# Exploring a minibinder for a Kribbella NADAR family protein

The target, a NADAR family protein from Kribbella: MGQFDQSPMFAGELAFLSNFDQTPFLMPLLDAEVASAEHAFNALKTVDEDQQHHVLEAPTPGESKRRGRRVPLRPGWDAGVRVWAMRQVLTAKFAVPALRYQLVRTEGRVLVETNHWHDQYWGSCFCPRHEQTPGMNMLGELLMVIRARHRSTT

The starting minibinder, 63 residues long: MDFEKEFKKLAKRSLKRFKKNHKKYSEEQRKIIREYFEYLLEDFKALGFFNPEFYEIFKEIFE

The predicted pose of the binder on its target:
Amino acid sequence: MGQFDQSPMFAGELAFLSNFDQTPFLMPLLDAEVASAEHAFNALKTVDEDQQHHVLEAPTPGESKRRGRRVPLRPGWDAGVRVWAMRQVLTAKFAVPALRYQLVRTEGRVLVETNHWHDQYWGSCFCPRHEQTPGMNMLGELLMVIRARHRSTT
Amino acid sequence: MDFEKEFKKLAKRSLKRFKKNHKKYSEEQRKIIREYFEYLLEDFKALGFFNPEFYEIFKEIFE
């Protein structure tokens, strides 16, 4: 508790922004309804449809992440495909009207996926080692891009 | 293999499956899926990854 006095930003009223949020949504790229953004993202790591199904049937987002670490990666994953994949996952998630409404209501806020597990790419770690080195916050950046898209349609 | 190739392949496969199966979805689901594919077209345009085949399939389904 003491080493991480901050709560992650994507908690409480902002928990719906977390990839671990379990509001199901239709993911056309997977031809499936997914249990969370984490499920969808991890399933997209592999080209193999049986492995995708195995990831998607995980009982929790955490297990979907664990299964996703074991699949062979889609060509180009680390070279750029993962950013595009996350963008597609979030686009599909926030096509759900209730989630879209909640996202638009965050207008004016800088969205940062804060964490304590040293993820400096998707988020920004607040542990003592990283507190002086802001992460890239790619998840938060994509969320704000999608928020801006929906603001123009509201 | 670059991400453009993977991007185009996955998007095209998804749209073709939807074309085959779209009648099983509710009207509200089809509206959400159409909006998703519209955003996907915007991504192709923004990235310079225009795919004539994808665009023609999209028009056939939604026009």

The target's site combines nonpolar surfaces on Pro28, Leu29, Val81 and Trp84 with charged residues such as Asp31, Glu49, Arg74 and Arg87. The binder meets it mainly with its first two helices. All structures and binding outcomes here are computed, not measured. Each mutant is built from the best design so far and compared with it.

## Mutant 1: F3Y+E42Q

Problem: Binder Phe3, in helix 1, rests on target Val81, while Glu42, in helix 2, grazes target Arg149. Would F3Y+E42Q give a firmer predicted hold?

Solution: No, about as firm as before, so the starting design stays. Tyr3 lies against target Gly80 instead, and Gln42 remains marginal. The ring seems simply to trade neighbors.

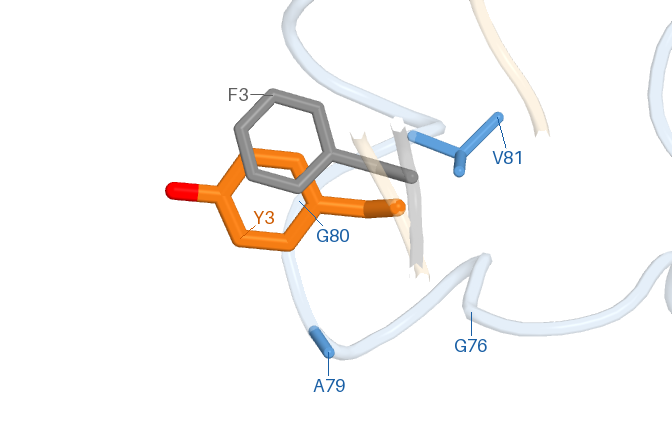
F3Y near target Gly76, Ala79, Gly80 and Val81, with the old side chain gray, the new one orange and target residues blue. Throughout, dashed lines are the polar contacts of just the one model drawn; the text follows the consensus of the predictions, so the two can differ.

## Mutant 2: S14M

Problem: Binder Ser14, in helix 1, touches target Leu29 and hydrogen-bonds to the backbone of target Pro28. Does S14M reduce predicted affinity?

Solution: Yes, sharply, and it is discarded. Met14 touches both residues but loses the hydrogen bond. This spot probably suits a small polar side chain better than a long, greasy one.

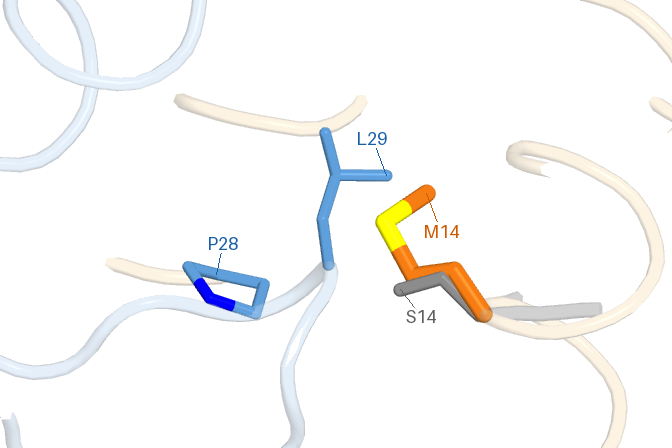
S14M beside target Pro28 and Leu29.

## Mutant 3: F3M

Problem: Binder Phe3 sets its ring against target Val81. Is the more flexible F3M an upgrade for predicted binding?

Solution: No, it is a sideways move, and Phe3 stays. Met3 reaches target Gly80 as well as Val81, suggesting that this surface does not require a ring.

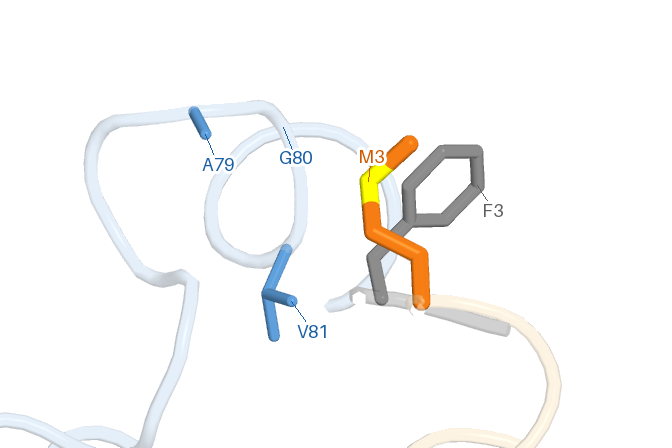
F3M near target Ala79, Gly80 and Val81.

## Mutant 4: F7M

Problem: Binder Phe7, in helix 1, leans on target Trp84. With F7M, would the binder be expected to hold on more firmly?

Solution: Yes, the modelled hold is firmer, and F7M is carried forward. Met7 still meets Trp84, while binder Phe3, Glu6 and Tyr36 gain contact with target Gly80, Val81 and Gln88, respectively. A slimmer nonpolar side chain may let its neighbors settle closer.

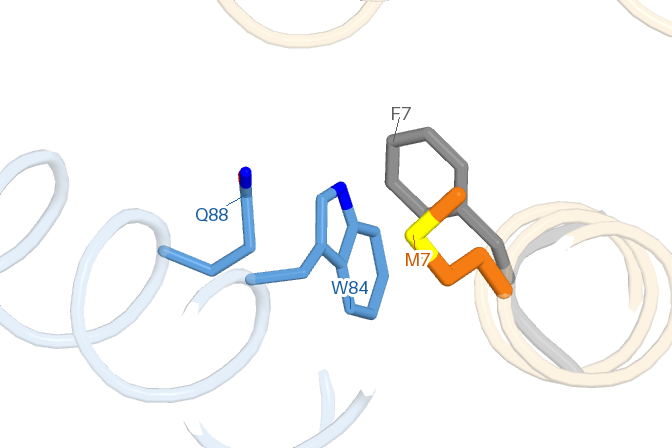
F7M with target Trp84 and Gln88.

## Mutant 5: E6V

Problem: Binder Glu6, in helix 1, touches target Val81 and forms a salt bridge with target Arg74. Does E6V reduce predicted affinity?

Solution: No, it leaves it about the same and is not adopted. Val6 gives up Arg74 and lies against target Pro75 and Val81. Nonpolar contact may offset the lost charge pair.

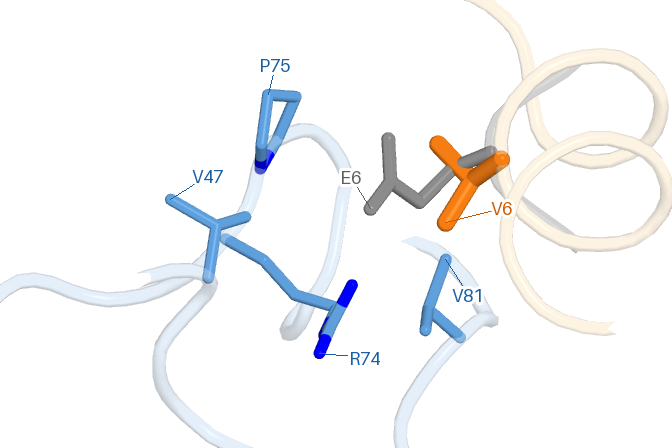
E6V among target Val47, Arg74, Pro75 and Val81.

## Mutant 6: M7I+F37L

Problem: Binder Met7 contacts target Trp84, and Phe37, in helix 2, covers target Pro28. Is M7I+F37L a predicted binding upgrade over the best design so far?

Solution: No, it is a downgrade, and the pair is dropped. Ile7 keeps Trp84, but Leu37 makes no lasting contact with the target, and binder Asp43 loses its salt bridge to target Arg149. Uncovering Pro28 is a plausible cause, though this mutant cannot separate the two substitutions.

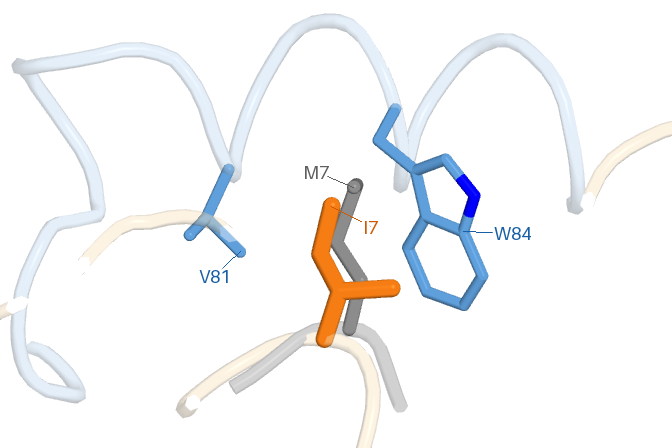
M7I beside target Val81 and Trp84.

## Mutant 7: L10I

Problem: Binder Leu10, in helix 1, sits among target Leu29, Arg74 and Trp84. Would L10I tighten the predicted grip?

Solution: Yes, it does, and L10I joins F7M. Ile10 has the same partners, and binder Arg13 gains a salt bridge to target Glu49. Isoleucine branches closer to the backbone than leucine, which may fit this space better.

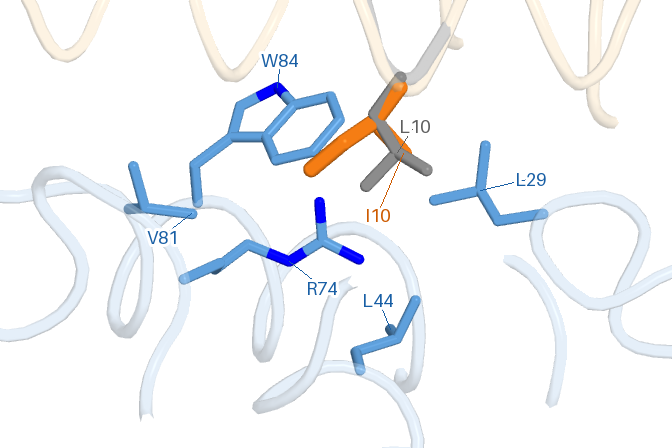
L10I among target Leu29, Leu44, Arg74, Val81 and Trp84.

## Mutant 8: R13F

Problem: Binder Arg13, in helix 1, pairs its charge with target Glu49. Does R13F lower computed affinity?

Solution: No, it changes little, and Arg13 stays. Phe13 still touches Glu49, without the salt bridge, while binder Arg17 gains contact with target Leu30. The bridge may be worth little because water competes for both charges.

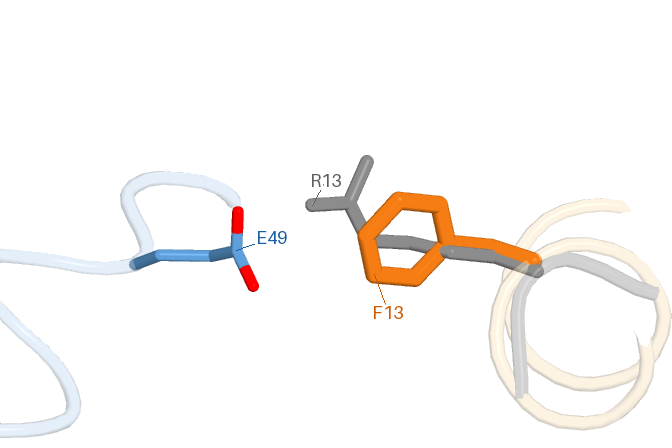
R13F next to target Glu49.

## Mutant 9: A11V

Problem: Binder Ala11, in helix 1, only brushes target Leu29. Is the bulkier A11V an upgrade for modelled binding?

Solution: No, it is a sideways move, so Ala11 remains. Val11 reaches target Trp84, but binder Leu40 loses contact with that same ring. The gain and loss may cancel.

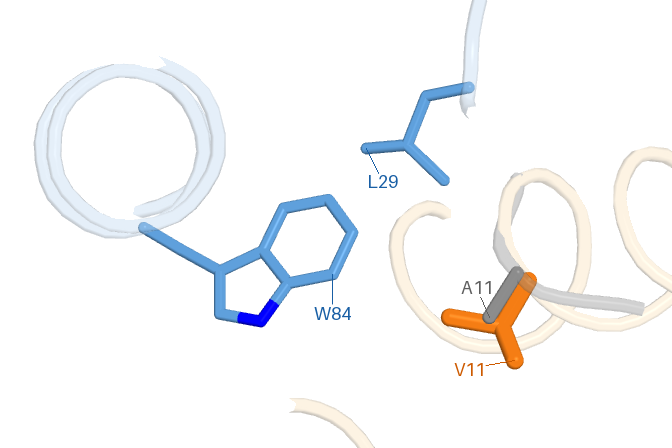
A11V with target Leu29 and Trp84.

## Mutant 10: F3M

Problem: With Met7 and Ile10 in place, binder Phe3 lies over target Ala79 and Gly80. Would F3M give a firmer predicted hold in this setting?

Solution: No, about as firm as before, and Phe3 is retained. Met3 keeps both partners and adds target Val81. This patch appears to accept several large side chains equally well.

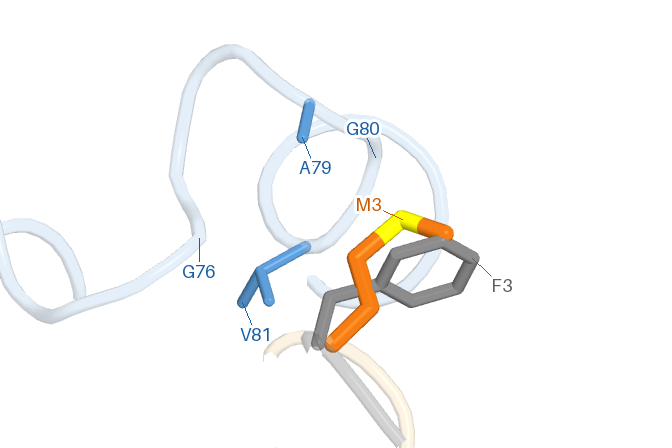
F3M near target Gly76, Ala79, Gly80 and Val81.

## Mutant 11: F37H

Problem: Binder Phe37 rests against target Pro28. Does F37H, which brings a smaller, more polar ring, reduce predicted affinity?

Solution: Yes, it reduces it, so Phe37 stays. His37 hardly reaches Pro28. Together with the earlier Leu37 mutant, this suggests that the proline is best covered by a broad nonpolar ring.

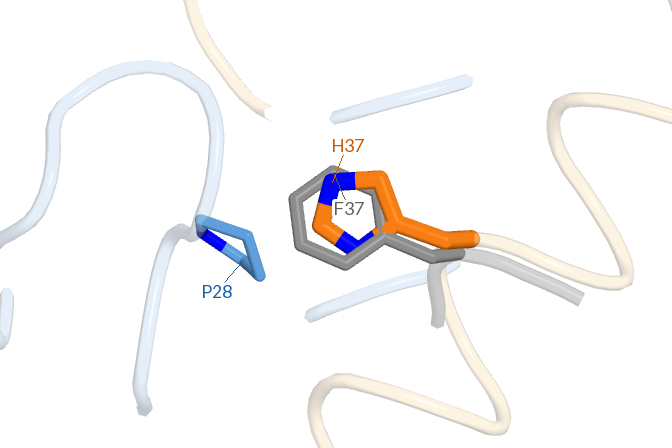
F37H beside target Pro28.

## Mutant 12: K24L

Problem: Binder Lys24, at the end of helix 1, forms a salt bridge with target Asp31. Is K24L an upgrade for predicted binding?

Solution: No, it is a downgrade and is set aside. Leu24 finds no stable partner on the target, and binder Arg17 loses its hydrogen bond to the backbone of target Leu29. Leucine cannot complement the aspartate's negative charge, which likely accounts for the cost.

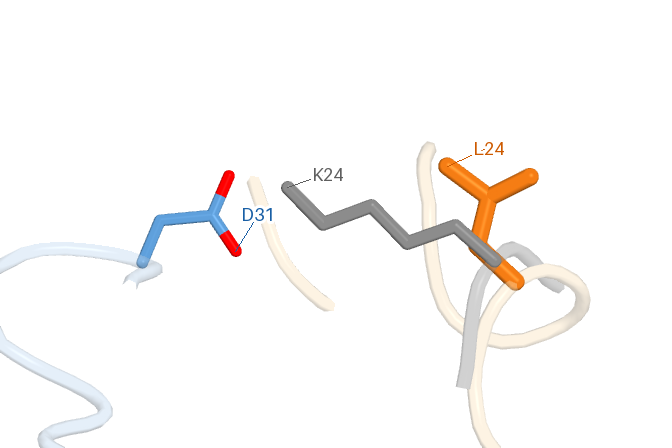
K24L near target Asp31.

## Mutant 13: I10Y

Problem: Binder Ile10 nestles among target Leu29, Arg74 and Trp84. With I10Y, would the binder be expected to hold on more firmly?

Solution: No, the predicted hold is far weaker, and Ile10 stays. Tyr10 reaches target Leu44 and hydrogen-bonds to target Gln52 and the Leu29 backbone, but it loses Trp84. Binder Glu6 also parts from target Pro75 and Val81. The large ring probably disturbs the nonpolar fit by more than its hydrogen bonds repay.

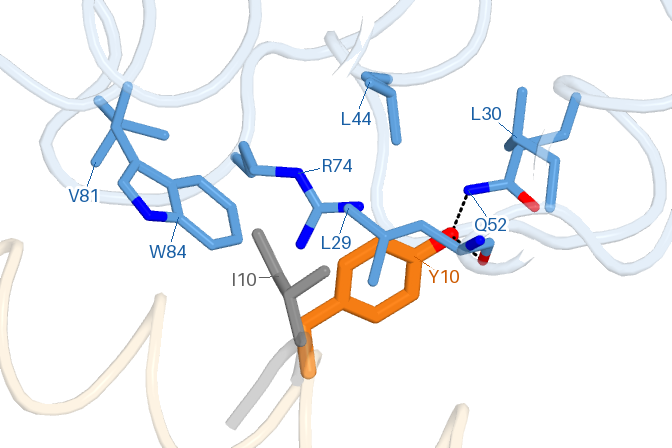
I10Y among target Leu29, Leu30, Leu44, Gln52, Arg74, Val81 and Trp84.

## Mutant 14: E6V+M7I

Problem: Binder Glu6 touches target Pro75 and Val81 and forms a salt bridge with target Arg74, while binder Met7 meets target Trp84. Does E6V+M7I reduce predicted affinity?

Solution: No, it raises it, and both substitutions are carried forward. Val6 keeps Pro75 and Val81, Ile7 keeps Trp84, and binder Phe3 gains Val81 and Trp84. Binder Ser14 loses its hydrogen bond to target Pro28, so the cost of S14M may have come more from bulk than from that bond.

Compact branched side chains may seat helix 1 more snugly. Neither substitution earns the credit alone, since E6V was neutral in an earlier design and M7I was previously paired with F37L.

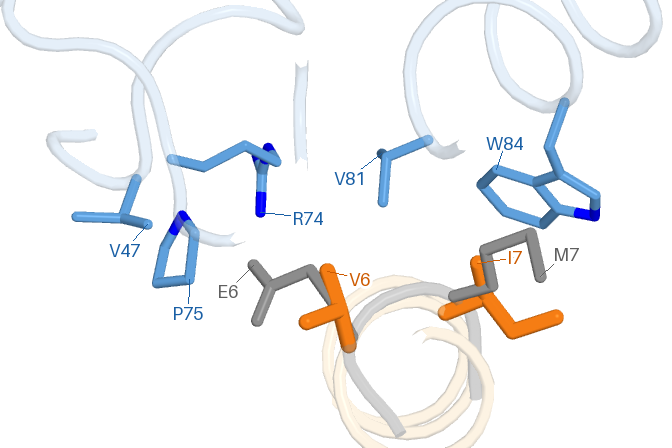
E6V+M7I with target Val47, Arg74, Pro75, Val81 and Trp84.

## Mutant 15: F62L

Problem: Binder Phe62, in helix 3, has no consistent partner on the target. Is F62L an upgrade for computed binding?

Solution: No, it is a sideways move and is not kept. Leu62 also stays clear of the target. Contacts come and go along the other helices, with no evident link to this side chain.

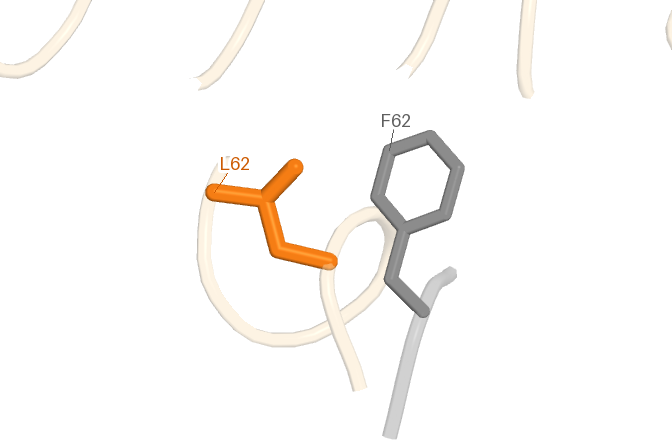
F62L, with the old binder laid onto the new pose and no target residue near enough to draw.

## Mutant 16: Y36F

Problem: Binder Tyr36, in helix 2, lies against target Pro28 and Leu29 and hydrogen-bonds to target Gln88. Would removing its hydroxyl with Y36F make the predicted hold firmer?

Solution: No, about as firm as before, so Tyr36 stays. Phe36 loses the hydrogen bond but still touches those residues, along with target Met27, Thr91 and Ala92. Wider nonpolar contact may make up the difference.

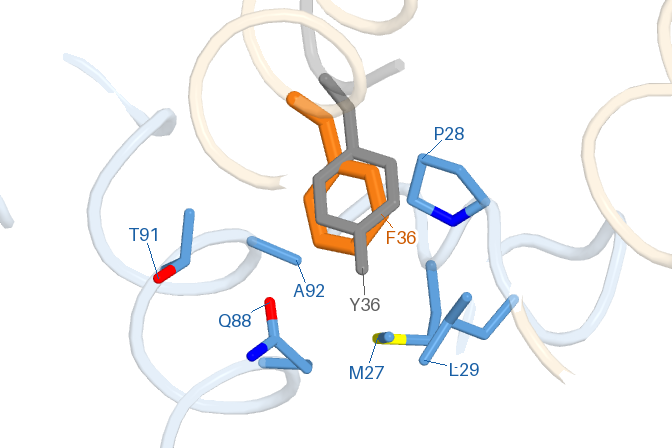
Y36F among target Met27, Pro28, Leu29, Gln88, Thr91 and Ala92.

## The resulting design

The best design overall is mutant 14, which carries E6V+F7I+L10I relative to the start and is predicted to bind far better.

Its sequence: MDFEKVIKKIAKRSLKRFKKNHKKYSEEQRKIIREYFEYLLEDFKALGFFNPEFYEIFKEIFE

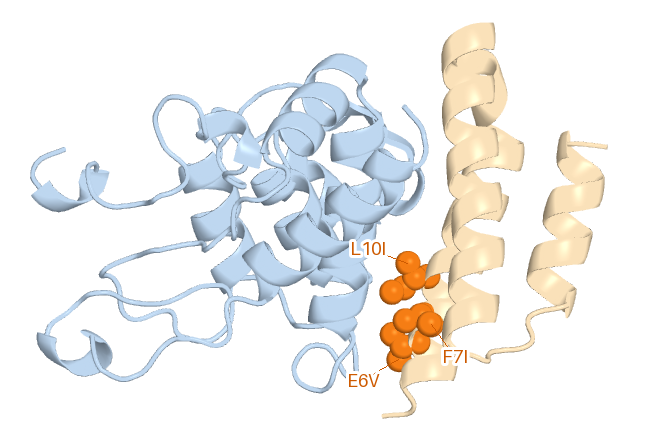
The final complex, with the target pale blue, the binder pale orange and the side chains changed by E6V+F7I+L10I as orange spheres.

## What this target wants from a binder

The predictions favor compact nonpolar side chains along binder helix 1: Val6 against target Pro75 and Val81, Ile7 against target Trp84, and Ile10 among target Leu29, Arg74 and Trp84. They also favor a small serine at binder position 14, a phenyl ring at 37 over target Pro28, and a positive charge at 24 facing target Asp31.

In the final model, binder Asn21 and Tyr25 also hydrogen-bond to Asp31, while binder Arg17 and Asp43 form salt bridges with target Glu49 and Arg87, respectively, though no substitution tests their importance. Binder position 36 accepts tyrosine or phenylalanine, and positions 3, 11, 13, 42 and 62 tolerate the substitutions tried.

The predictions argue most strongly against tyrosine at binder position 10 and methionine at 14, probably because of their bulk. They also advise against shrinking the ring at 37 or removing the charge at 24.